# Substitutions in a nanobody against a YCII-related domain-containing protein

The target is a YCII-related domain-containing protein from Actinomycetes.

Target sequence: MHDLADKNKYVGFLFMRISPEYFALGREGIHEVSAEHARDLGRFAKQLTHVVCTGVNGKYDQVTMVEADTLEEINAAATAFRMGAKARYIEIVDIVVGMKAPPRGLANRSSQPG

Starting nanobody, numbered sequentially: EVQLVESGGGLVQAGGSLRLSCAASGFTVSSSWMGWYRQAPGKQRVVVASIRSDGRTEYANSVKGRFTISRDNAKNTVYLQMNSLKPEDTAVYYCARFGFSDGDAYLSWGQGTQVTVSS

All structures and binding changes here come from computational prediction, not lab measurement.

## S50L/D54Q

For binding to the target, S50L/D54Q is predicted to be detrimental. In the starting template's CDR2, S50 grazes target P20 and D54 rests against target G58. Both replacements are larger, so crowding is plausible, but the variant has no reliable pose to confirm it.

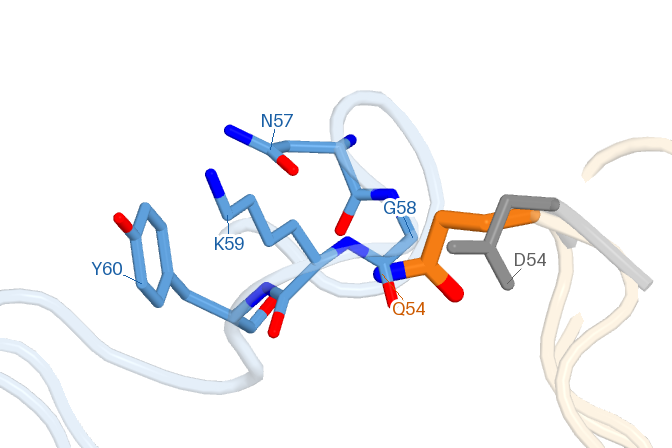
D54Q overlaid on the template's pose near target N57, G58 and K59, with the old side chain gray, the new one orange and target residues blue. These views use one predicted model apiece and draw its polar contacts as dashes; the text counts only contacts that most of the models share.

## F98D

Variant F98D behaves as a compromised binder in the prediction. F98 in CDR3 lies against target P20 and F23, and with aspartate the pose becomes uncertain. Burying a charge against these nonpolar rings is probably costly.

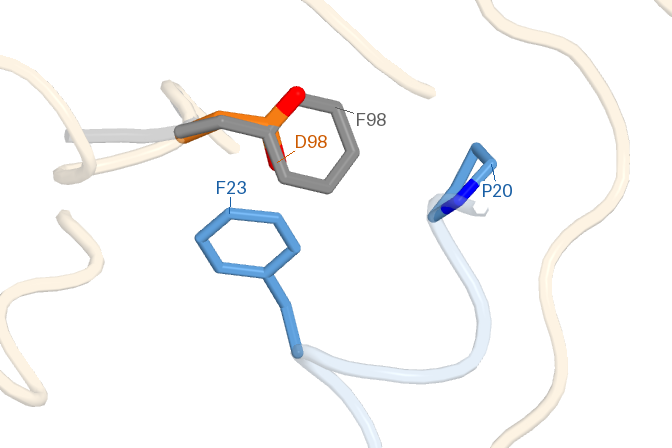
F98D overlaid on the template's pose, beside target P20 and F23.

## R52S/A105V/Y106L

Basically, R52S/A105V/Y106L pushes predicted binding downward. R52 in CDR2 hydrogen-bonds to the backbone of target I18 and forms a salt bridge with target D61. In CDR3, A105 meets target Y22 and F23, while Y106 only brushes that phenylalanine. No dependable pose emerges. Serine lacks arginine's reach and charge, a likely problem, though any of these substitutions could contribute.

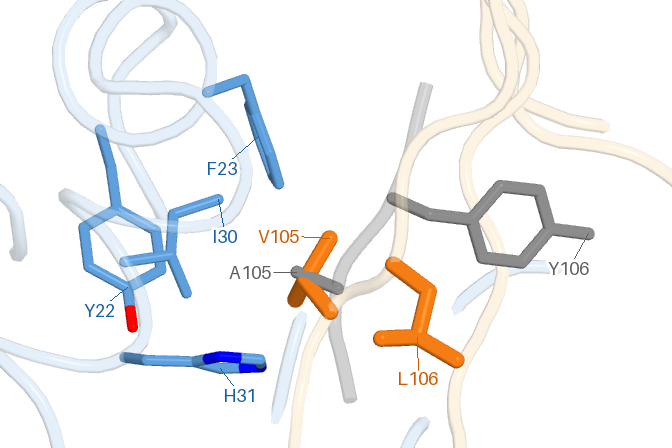
A105V and Y106L with target Y22, F23, I30 and H31.

## G99F/A105P

For modelled binding, G99F/A105P is beneficial, and it becomes the template. CDR3 position 99 skims target F23 both before and after. Where A105 contacts target Y22 and F23, P105 contacts F23 and I30, and binder W33 loses its packing against target D61. Proline may stiffen the loop while supplying nonpolar surface, but its effect cannot be separated from G99F.

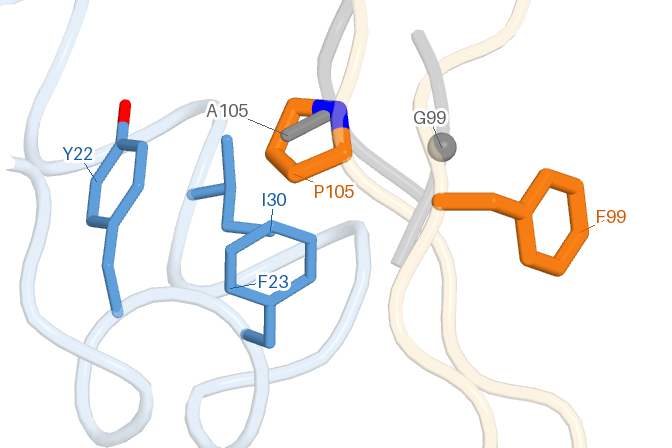
G99F and A105P with target Y22, F23 and I30.

## R52V/Y106S

Variant R52V/Y106S is predicted to be a severely compromised binder, with no trustworthy pose. Valine cannot reproduce the polar bonds from binder R52 to target I18 and D61. Binder Y106 has only a glancing contact with target F23, so the missing arginine is the likelier cause.

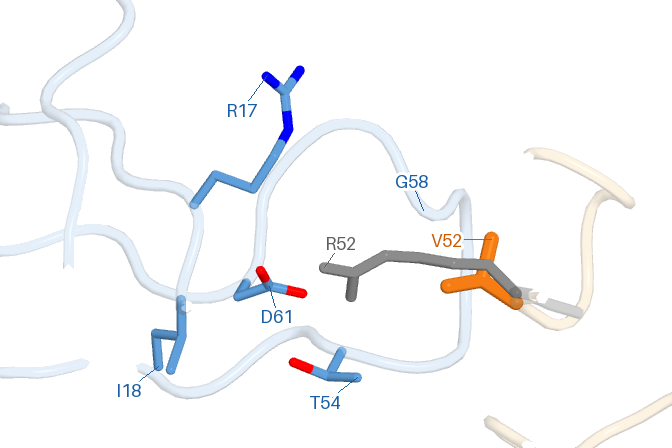
R52V overlaid on the template's pose, near target R17, I18 and D61.

## R52Y/D54T

R52Y/D54T pushes computed binding sharply downward. Binder D54 hardly reaches target N57 and G58 in this template, so it seems to have little to lose. Tyrosine at 52 offers size but no positive charge for target D61, which may explain why the nanobody cannot be placed reliably.

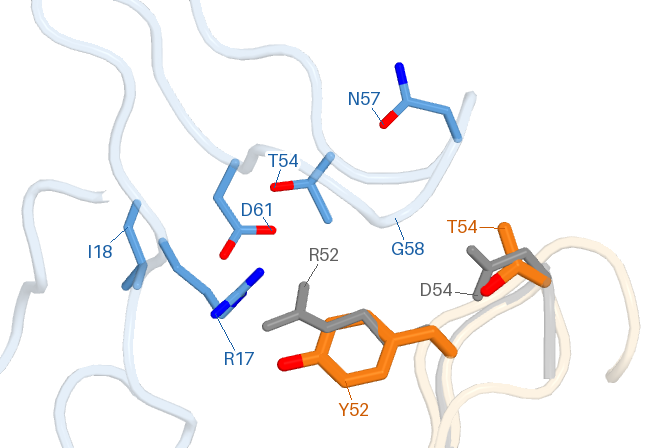
R52Y/D54T overlaid on the template's pose, near target I18, N57, G58 and D61.

## W33V/F100I/Y106W

For binding, W33V/F100I/Y106W is expected to be strongly detrimental. W33 in CDR1 covers target P20, F23 and T54, and F100 in CDR3 covers target I18, F23, V52 and T54. Binder Y106 is peripheral. The variant's pose is unresolved, but valine and isoleucine probably cannot fill the space of the aromatic rings, despite being hydrophobic.

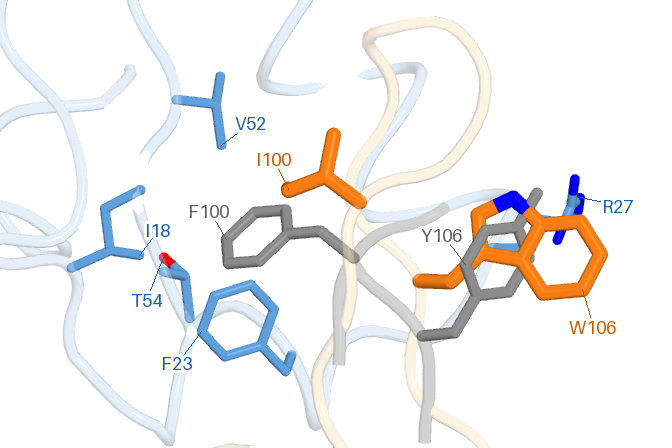
F100I and Y106W with target I18, F23, R27, V52 and T54.

## F98L

Variant F98L behaves as an improved binder in the model and is carried forward. Leucine keeps the contacts with target P20 and F23, and binder S50 now settles against that proline. Unlike the earlier aspartate, leucine preserves the nonpolar character, and its smaller size may let neighbouring residues sit closer.

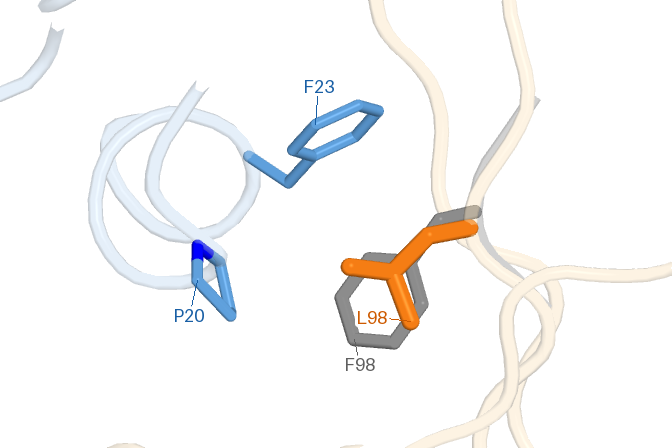
F98L with target P20 and F23.

## S50G/R52Y

Basically, S50G/R52Y sends predicted binding far downward. Glycine removes the binder side chain now resting on target P20, while tyrosine again replaces the arginine bonded to target I18 and D61. Either loss could account for the lack of a convincing pose.

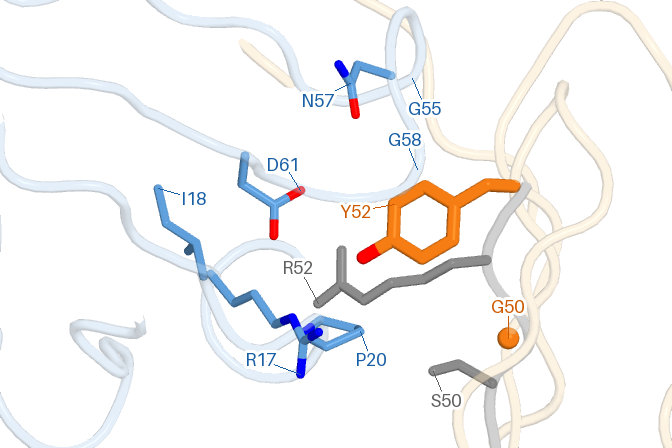
S50G/R52Y with target R17, I18, P20 and D61.

## R52W/R56Q

For predicted binding, R52W/R56Q is highly detrimental. R56 in CDR2 lies against target R17, so glutamine should ease repulsion between positive charges. Any relief appears outweighed by losing binder R52's bonds to target I18 and D61, although the complex is too uncertain to inspect.

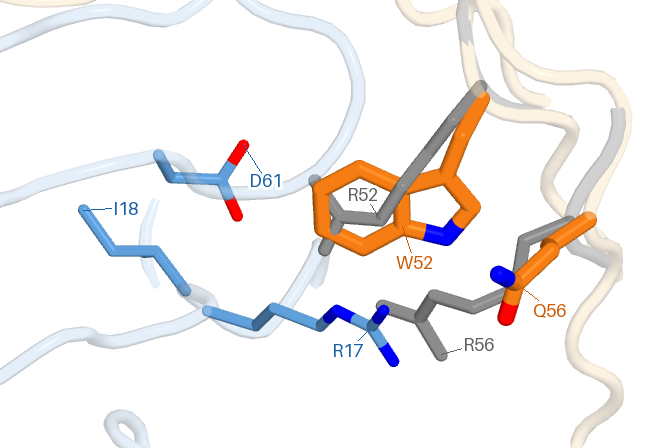
R52W/R56Q overlaid on the template's pose, with target R17, I18 and D61.

## S31D/F99D

Variant S31D/F99D is modelled as a badly compromised binder, without a settled pose. S31 in CDR1 has no consistent target contact, and binder F99 only skims target F23. These contacts do not explain so large a drop.

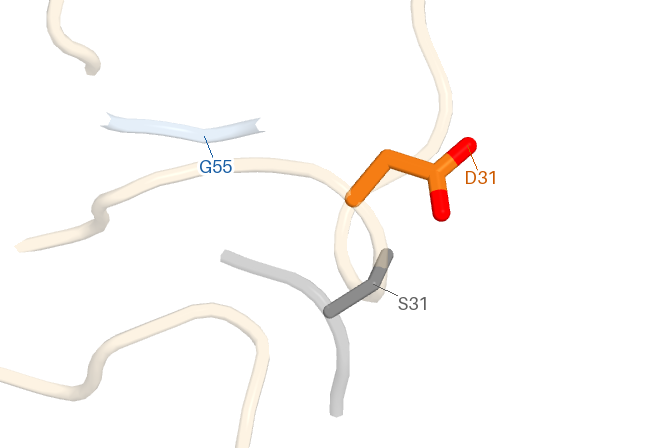
S31D near target G55.

## S31T/F99L/L107A

S31T/F99L/L107A pushes predicted binding upward and gives the new template. Binder T31 just reaches target G55, and L99 keeps a faint contact with target F23. In CDR3, shortening L107 to alanine gives up most of its packing on that same ring.

Elsewhere, binder L98 stops packing against target P20, while binder D104 gains contact with target I30 and a hydrogen bond to target S34. The loop may be reseating favourably, but no single substitution can take the credit.

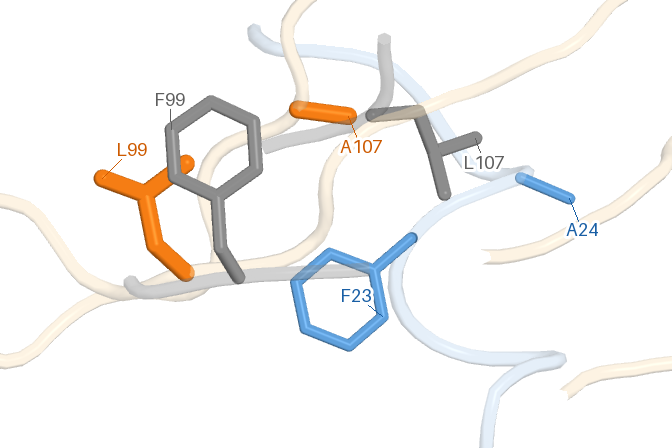
F99L and L107A with target F23 and A24.

## L99D

For binding to the target, L99D is computed to be neutral, so the template keeps leucine. Aspartate lightly touches target V52 and T54 as well as F23. Packing is lost between binder F100 and target T54, and between binder D104 and target I30.

Position 99 evidently tolerates a charge here. That casts suspicion on S31D in the earlier S31D/F99D variant, though the template has changed since.

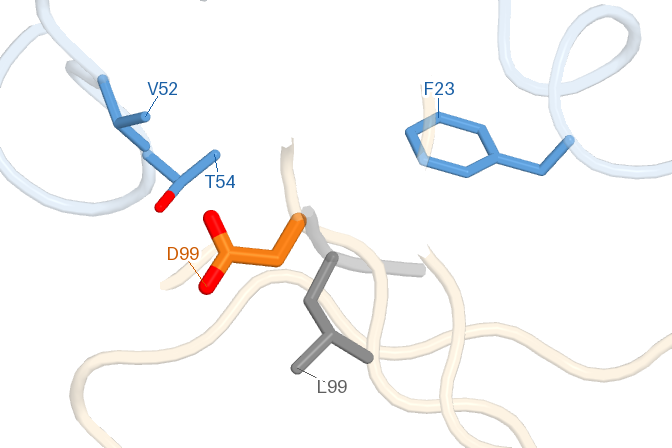
L99D with target F23, V52 and T54.

## R56D/L98W

Variant R56D/L98W behaves as a compromised binder in the prediction. Binder D56 turns the repulsion with target R17 into a salt bridge, but gives up arginine's hydrogen bond to the backbone of target G58. Binder W98, like leucine, contacts target F23.

Meanwhile, binder F100 loses target I18, and binder D104 loses its hydrogen bond to target S34 and its packing on I30. Bulky tryptophan may displace CDR3, consistent with leucine outperforming phenylalanine, but R56D could also be responsible.

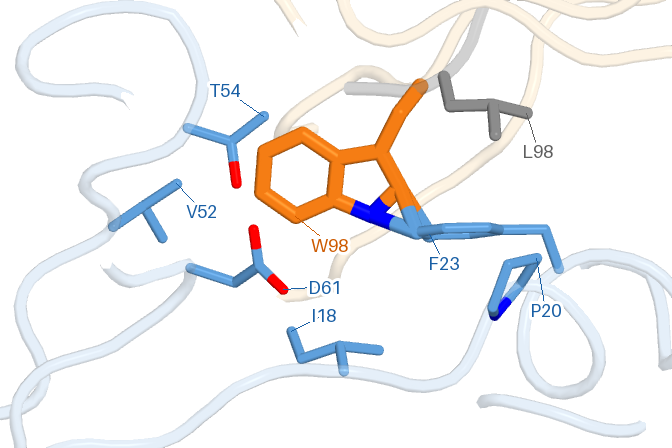
L98W with target I18, P20, F23 and V52.

## S32N/D102G

Basically, S32N/D102G moves modelled binding upward, and both substitutions are kept. CDR1 position 32 makes no stable target contact either way. Neither does D102 in CDR3, whereas G102 grazes target H50 and Q62. The backbone of binder G103 gains a hydrogen bond to target K86, while binder F100 loses its packing on target T54. Glycine's flexibility may permit the new bond, though S32N could contribute indirectly.

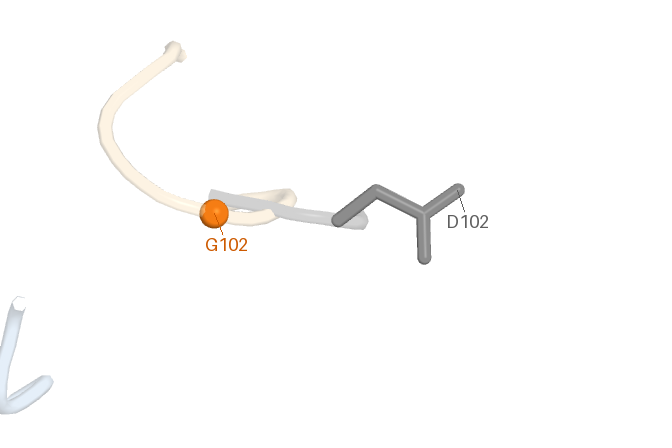
D102G, with no target residue close enough to be drawn.

## W33N/L98K

For predicted binding, W33N/L98K is severely detrimental, and the template stands. Binder W33 spans target I18, P20, F23, T54 and D61, and binder L98 leans on target F23. The variant has no credible pose, probably because asparagine removes a broad ring and lysine brings charge to a hydrophobic patch.

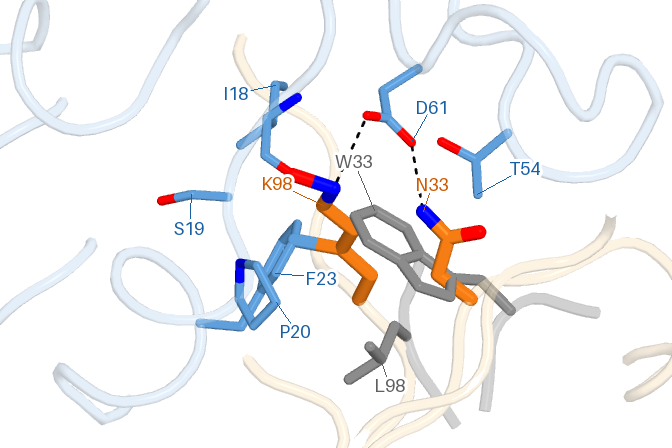
W33N/L98K with target I18, P20, F23, T54 and D61.

## The resulting design and the target's preferences

The best design carries S31T/S32N/F98L/G99L/D102G/A105P/L107A. It is predicted to bind far better than the start, with moderate confidence in the modelled interface.

Final sequence: EVQLVESGGGLVQAGGSLRLSCAASGFTVSTNWMGWYRQAPGKQRVVVASIRSDGRTEYANSVKGRFTISRDNAKNTVYLQMNSLKPEDTAVYYCARLLFSGGDPYASWGQGTQVTVSS

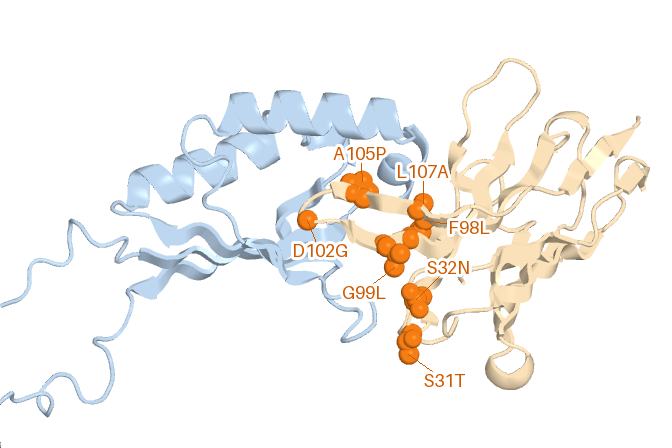
The final complex, with the target pale blue, the binder pale orange and side chains that differ from the start as orange spheres.

The predictions favour nonpolar coverage of the target patch around I18, P20 and F23. On the binder, that means aromatic W33 and F100, a medium-sized leucine at 98, and P105 reaching toward target I30. Framework Y37 and V47 also contact target P20, with the tyrosine hydrogen-bonding to its backbone.

Around that patch, they favour keeping binder R52 for target D61 and the backbone of I18. Every variant replacing it fares worse, although none changes it alone. They also favour a CDR3 that brings G103 and D104 to target K86, with the aspartate forming a salt bridge there and a hydrogen bond to target S34. Binder position 99 appears permissive.

The predictions argue against charge at binder position 98. On the less direct evidence of combined substitutions, also avoid tryptophan at 98, smaller side chains at 33 and 100, and aspartate at 31.